# Side-chain changes in a minibinder against UPF0235 protein DDZ40_04845

The target is the bacterial UPF0235 protein DDZ40_04845.

Target sequence: MNVEIRVIPNAKKNAITRTGDGITVRLTALPLEGRANEELIRYLSDVLKVRKSAIRIVRGEKNRRKVLDIPIDEKLLHTLLGDPV

Starting binder sequence: MSKKEIKKQLRKSAKEIFRLVIRESNLSESDKEALYGYALQPDYEEEELTEEDFELMVEIFDILKGYLNKKGKKELDKLTKKYKKILKKLKQ

Structure prediction before any mutation:
Amino acid sequence: MNVEIRVIPNAKKNAITRTGDGITVRLTALPLEGRANEELIRYLSDVLKVRKSAIRIVRGEKNRRKVLDIPIDEKLLHTLLGDPV
Amino acid sequence: MSKKEIKKQLRKSAKEIFRLVIRESNLSESDKEALYGYALQPDYEEEELTEEDFELMVEIFDILKGYLNKKGKKELDKLTKKYKKILKKLKQ
């Protein structure tokens, strides 16, 4: 499904939260040399239990607001992350 | 001055620094585009930055300083000092 994600780079810890309109991801990586995007995909792969190769950035590759295509649905998203806050 | 107003001043001060780096640095065009997309797009009130987020920006500024020439480094130091002054108000 297409998922809207907001990225906050250079955070103290990787973290993911659900909001009513999407997902916010804090990453320790800087937004330079593609590091933020690399870490985003790695982190989501681990948290959502999907293969890295199955995650694709559809929109906003160089923007903090991104749309990703991830092989999950709302049921799995709820199971792993809970309801939106 | 409220914490909300102080955070607004911190965002404005940080944007000045990011504009300097994009304008004056030897970063690649790709990295300049990423900095613009992460730091200079219009702010959304939904993205709540914490005191810790503002504190950690000082580390970003120090890293970005390495991509500036001598003149740019001096200007970045001035802007960072201004930022830290505002940051101190937030922590009171």

All structures and effects on binding are computed predictions, not measurements.

## Helix contacts with the target's loops

The first step puts serine in place of Asp31 and arginine in place of Tyr67 in the starting binder, the initial reference. Predicted affinity for this variant goes down, and neither change is kept. Binder Asp31, in helix 2, lies against target Leu32 and Glu33 and hydrogen-bonds to the Glu33 backbone, while binder Tyr67 only grazes Glu33. The variant cannot be placed reliably on the target, so its contacts are unknown, and either change could be responsible.

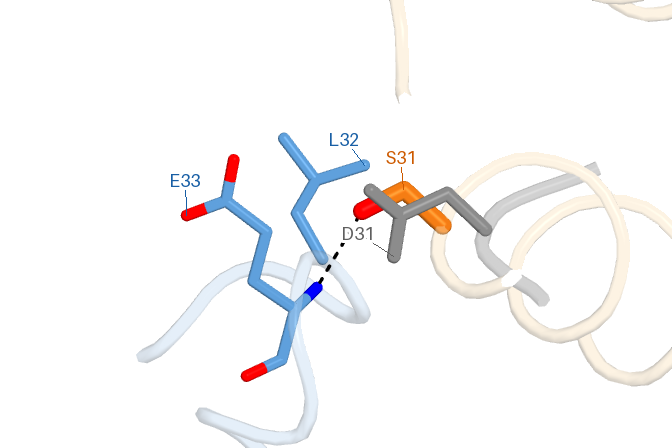
Serine (orange) in place of binder Asp31 (gray), with target Leu32 and Glu33 (blue). These views use one predicted model apiece and draw its polar contacts as dashes; some don't hold up in repeat predictions, and the text doesn't count them.

With leucine in place of Ile60, affinity for the target will probably increase, and this variant becomes the reference. In helix 3, isoleucine rests against target Asn10, whereas leucine lightly touches target Asn10, Leu30 and Pro31. Binder Tyr38 also loses contact with target Asn63. Leucine generally suits a helix better than a β-branched residue does, which may help, but the contacts do not explain the gain.

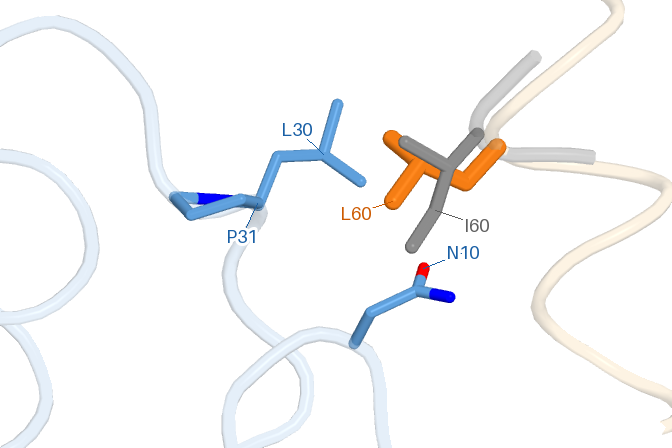
Leucine in place of binder Ile60, with target Asn10, Leu30 and Pro31.

## Helix 2 and the following loop

If the binder is given serine in place of Gly37, it will likely bind the target worse, so glycine stays. The glycine forms a backbone-to-backbone hydrogen bond with target Arg64. Serine still bonds to the Arg64 backbone, but the neighboring binder Tyr38 loses target Val7 and Ala36. Even a small side chain may disturb this close approach, and new contacts from binder Leu35 and Leu60 to target Leu32 and Pro31, respectively, do not compensate.

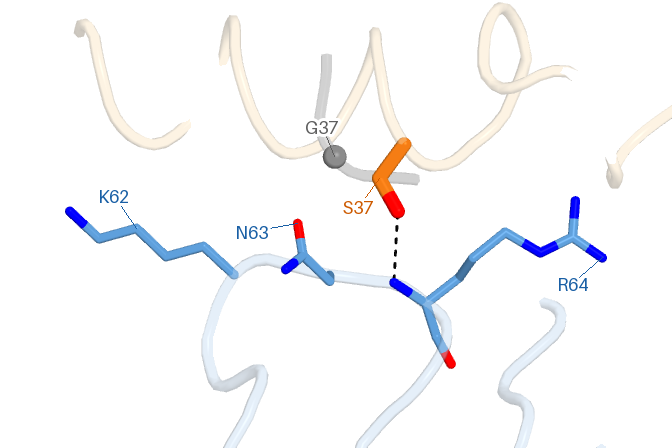
Serine in place of binder Gly37, with target Lys62, Asn63 and Arg64.

Once glutamate is introduced in place of Gln41, the design is predicted to be neither a tighter nor a weaker binder, and the reference stands. The loop glutamine lies against target Asn63 and hydrogen-bonds to it, while glutamate only brushes it. That bond appears to contribute little.

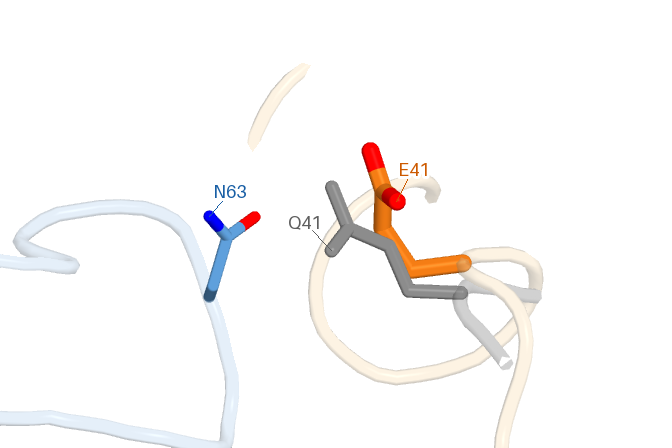
Glutamate in place of binder Gln41, with target Asn63.

In modelled binding, the variant with aspartate in place of both Gln41 and Thr50 is essentially unchanged, and it is set aside. Binder position 41 trades its bond to target Asn63 for a faint contact with target Arg64, and position 50 remains at the fringe of target Arg26. Neither acid forms a salt bridge, which may be why the added charge brings no benefit.

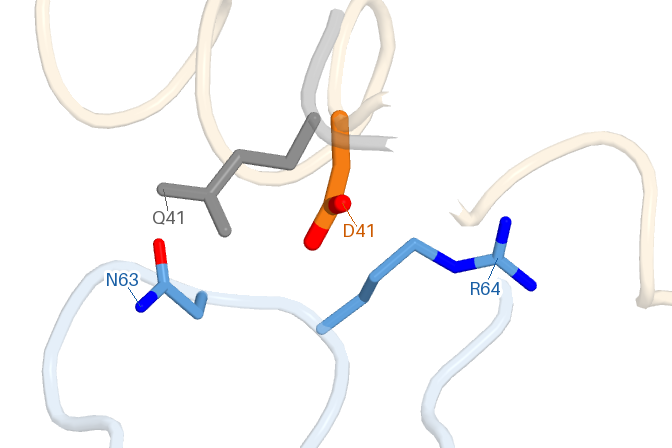
Aspartate in place of binder Gln41, with target Asn63 and Arg64.

With tyrosine in place of Gly37, predicted affinity goes down, and the change is dropped. The ring leans on target Lys62, but the backbone bond to target Arg64 disappears. As with serine, binder Tyr38 loses target Val7 and Ala36 while other binder residues gain contacts at target Pro31 and Leu32. The shared pattern suggests that a side chain here shifts how helix 2 sits.

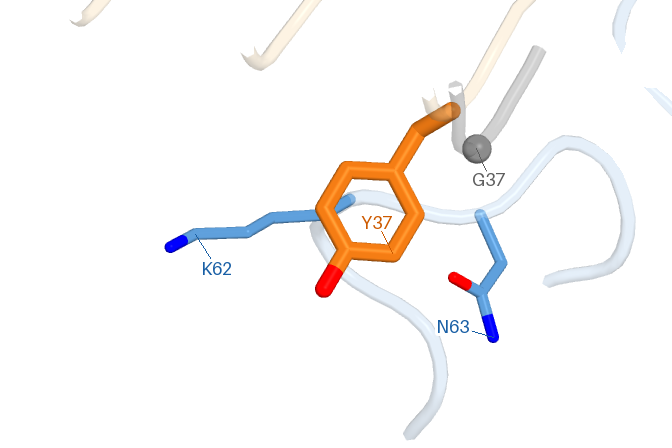
Tyrosine in place of binder Gly37, with target Lys62 and Asn63.

## The acidic patch of helix 3, and helix 1

With lysine in place of Glu52, affinity will probably stay put, and the reference keeps glutamate. A salt bridge to target Lys12 gives way to two neighboring positive charges, although the side chains still touch. Tolerance of this reversal suggests that the bridge is worth little, perhaps because water screens the charges.

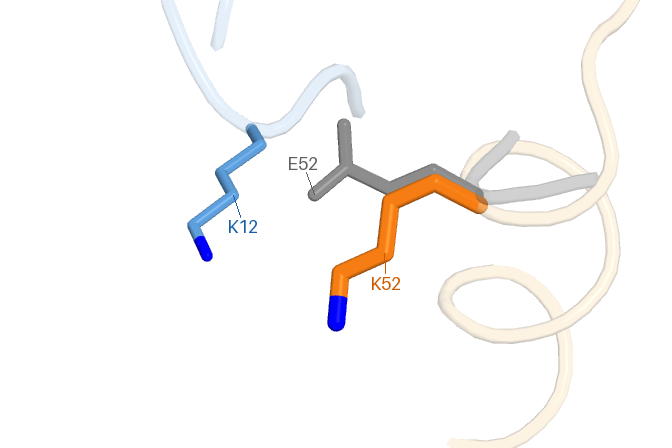
Lysine in place of binder Glu52, with target Lys12.

Given isoleucine in place of Leu10, the binder will likely bind the target no differently, and leucine is retained. Neither residue makes a lasting target contact from this helix 1 position, consistent with the neutral result.

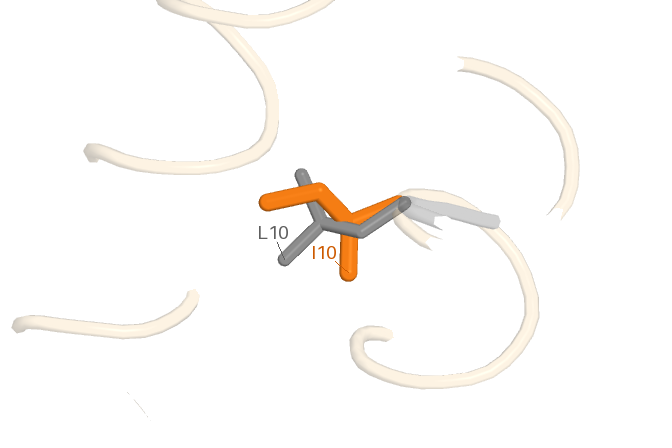
Isoleucine in place of binder Leu10, with no target residue near enough to be drawn.

Once isoleucine stands in place of Asp53, the design is expected to become a weaker binder, so aspartate remains. Binder Asp53 forms a salt bridge with target Arg26, which a hydrocarbon side chain cannot do. Losing that pairing is a plausible cause, though the variant's binding arrangement is too uncertain to interpret.

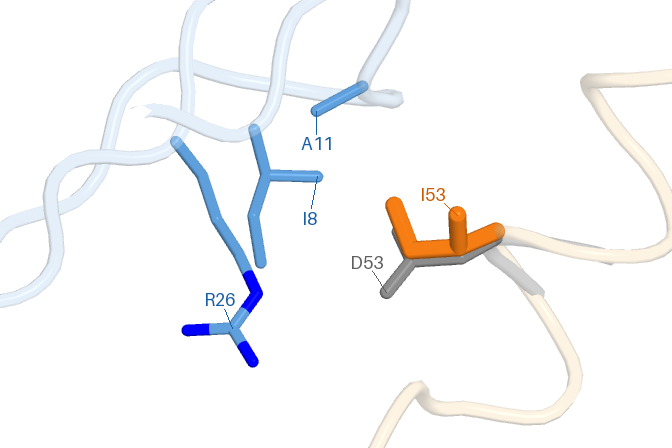
Isoleucine in place of binder Asp53, with target Ile8, Ala11 and Arg26.

## Contacts around target Lys62, Lys12 and Arg26

In computed binding, the variant with tryptophan in place of both Ser30 and Gly37 is impaired, and it is not kept. Hydrogen bonds from binder Ser30 to target Lys62 and from binder Gly37 to target Arg64 are lost. Both rings instead lie against Lys62, and Trp37 also meets target Asn63, while binder Tyr38 again loses target Ala36. The result fits a need for glycine at position 37, although the two changes are not separated.

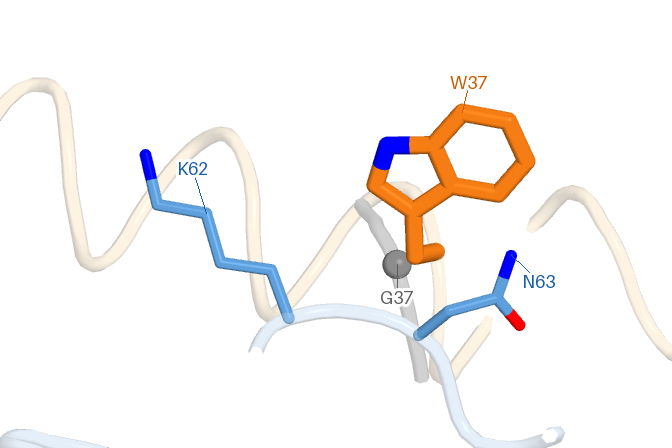
Tryptophan in place of binder Gly37, with target Lys62 and Asn63.

For the variant with tyrosine in place of Gln41 and glutamine in place of Leu56, predicted affinity goes up sharply, making it the reference. Binder Tyr41 only skims target Asn63, giving up the hydrogen bond. Binder Gln56 keeps the backbone bond to target Asn10 and the contact with target Lys12, though here not the one with Ala11.

Along helix 2, binder Ser30 takes over from Asp31 in resting against target Glu33, and binder Ala34 and Leu35 reach target Leu32 and Pro31, respectively. A polar residue may suit the surroundings of Lys12 better than leucine, but neither change can be credited alone.

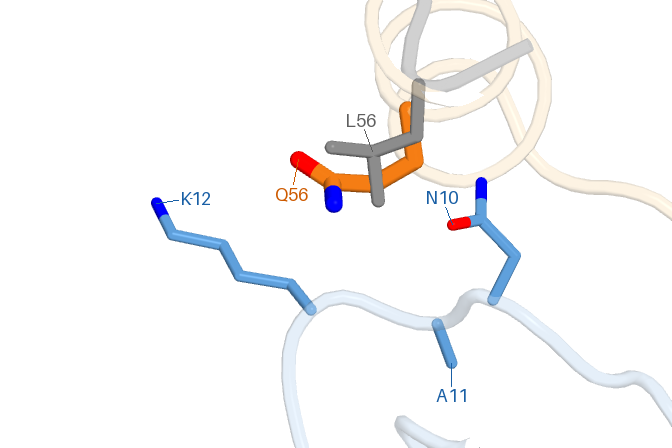
Glutamine in place of binder Leu56, with target Asn10, Ala11 and Lys12.

With glutamate in place of Asp53, affinity will probably decrease, and the reference holds. The salt bridge to target Arg26 survives, with added side-chain contact. Binder Gln56 gains contact with target Asn10, while binder Ser30 loses target Glu33. These contacts do not clearly explain the decline, but together with the isoleucine result it suggests that both charge and short reach matter.

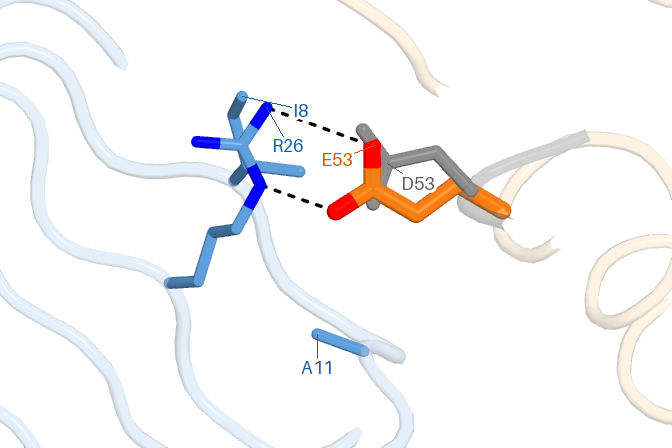
Glutamate in place of binder Asp53, with target Ile8, Ala11 and Arg26.

## The surface around target Pro31

If the binder is given threonine in place of Ala34 and aspartate in place of Gln56, it will likely bind about as before, so the pair is not adopted. Binder position 34 moves its contact from target Leu32 to Pro31, and Asp56 adds a salt bridge to target Lys12. Among other shifts, the binder Tyr41 backbone bonds to target Asn63, while binder Tyr38 no longer lies against target Lys66. Gains and losses may cancel.

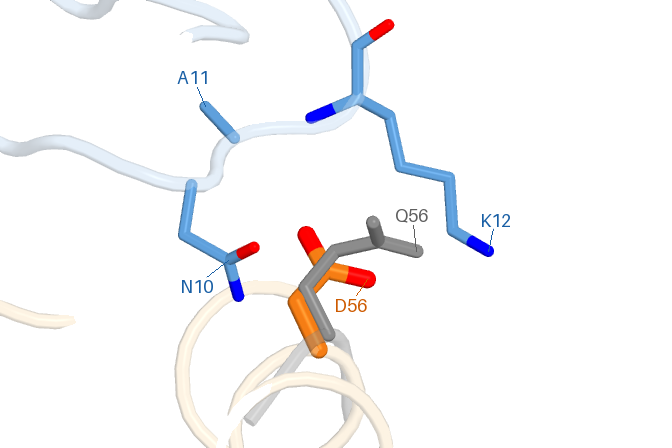
Aspartate in place of binder Gln56, with target Asn10, Ala11 and Lys12.

Once leucine is introduced in place of Tyr38, the design is predicted to become a weaker binder, and tyrosine stays. The tyrosine nestles among target Val7, Pro9, Pro31, Ala36, Arg64 and Lys66, and hydrogen-bonds to target Asn37 and Lys66. Leucine retains only Pro9, Pro31 and Arg64. The pocket appears to need both the ring's reach and its polar hydroxyl.

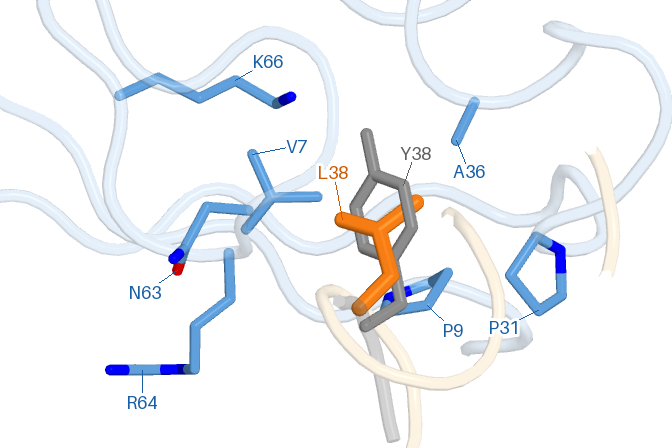
Leucine in place of binder Tyr38, with target Val7, Pro9, Pro31, Ala36, Asn63, Arg64 and Lys66.

In modelled binding, the variant with threonine in place of Ala34 and aspartate in place of Glu52 is improved, and it becomes the reference. Binder Thr34 again meets target Pro31 rather than Leu32, and Asp52 preserves the salt bridge to target Lys12. Binder Leu27 gains target Leu32, and binder Tyr38 and Tyr41 engage target Asn63, while binder Ser30, Glu33 and Leu35 lose some packing.

Unlike in the earlier step with Thr34, binder Gln56 is retained and Tyr38 stays against target Lys66. These differences may matter, but the share of each change is unresolved.

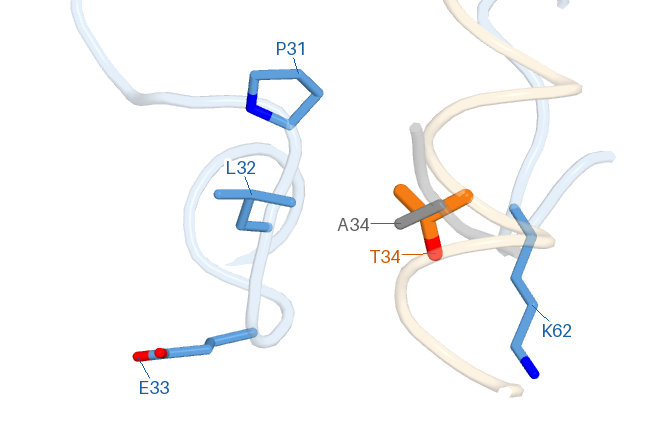
Threonine in place of binder Ala34, with target Pro31, Leu32, Glu33 and Lys62.

With tyrosine in place of Ala39, predicted affinity goes up, and the change joins the reference. Alanine has no persistent target contact, whereas tyrosine reaches target Pro31. Aromatic rings pair well with proline, and this contact seems to outweigh binder Leu27 losing target Leu32 and binder Tyr38 losing target Ala36 and Asn37.

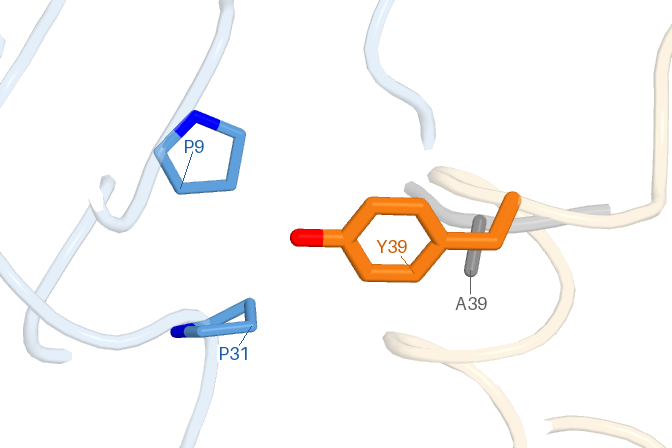
Tyrosine in place of binder Ala39, with target Pro9 and Pro31.

With leucine in place of Asp31 and glutamine in place of Ile63, affinity will probably decrease steeply, and both changes are discarded. Binder Leu31 touches target Leu32 and Glu33, but its side chain cannot hydrogen-bond to the Glu33 backbone as aspartate does. Polar Gln63 hardly reaches target Leu30, against which isoleucine makes a hydrophobic contact. Either loss, or both, could account for the drop.

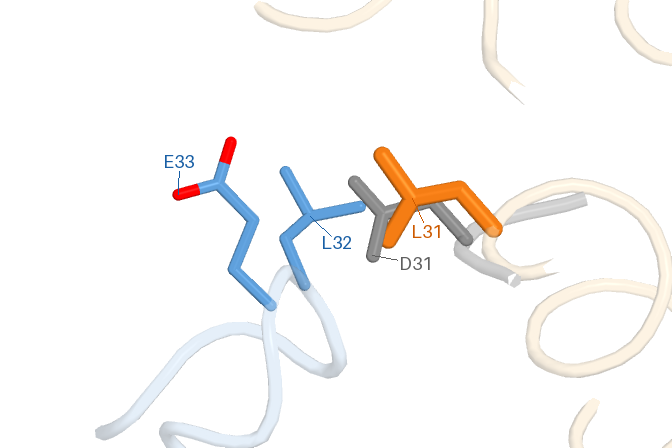
Leucine in place of binder Asp31, with target Leu32 and Glu33.

## The whole interface

The best design carries Thr34, Tyr39, Tyr41, Asp52, Gln56 and Leu60. It is predicted to bind far better than the start, and its interface is modelled with confidence.

Final binder sequence: MSKKEIKKQLRKSAKEIFRLVIRESNLSESDKETLYGYYLYPDYEEEELTEDDFEQMVELFDILKGYLNKKGKKELDKLTKKYKKILKKLKQ

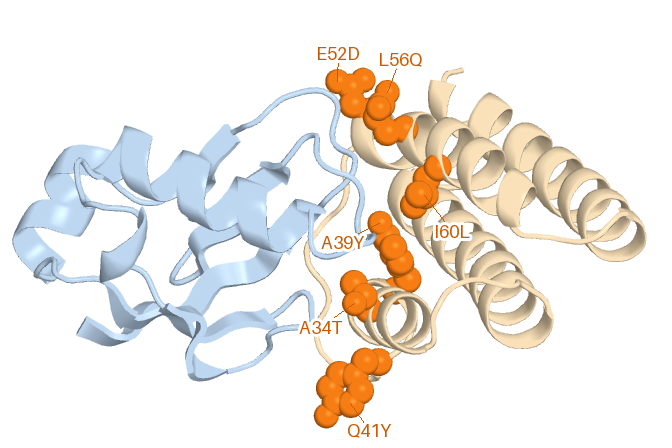
The final complex, with the target pale blue, the binder pale orange and side chains that differ from the start as orange spheres.

On binder helix 2, the predictions favor glycine at 37 for a close backbone approach to target Arg64, tyrosine at 38 to fill the pocket and bond to target Lys66, and tyrosine at 39 against target Pro31. On helix 3, they favor a short acid at 53 opposite target Arg26, and leucine at 60.

Evidence from paired changes supports keeping binder Asp31 for its bond to the target Glu33 backbone, and a hydrophobic residue at 63 against target Leu30. Binder Tyr41 with Gln56, and Thr34 with Asp52, are favored as pairs. Acids at 41 and 50, or a reversed charge at 52, make little predicted difference. The changes to avoid are adding a side chain at 37, shrinking Tyr38 to leucine, lengthening Asp53 or making it hydrophobic, and reversing the polarity of positions 31 and 63 together.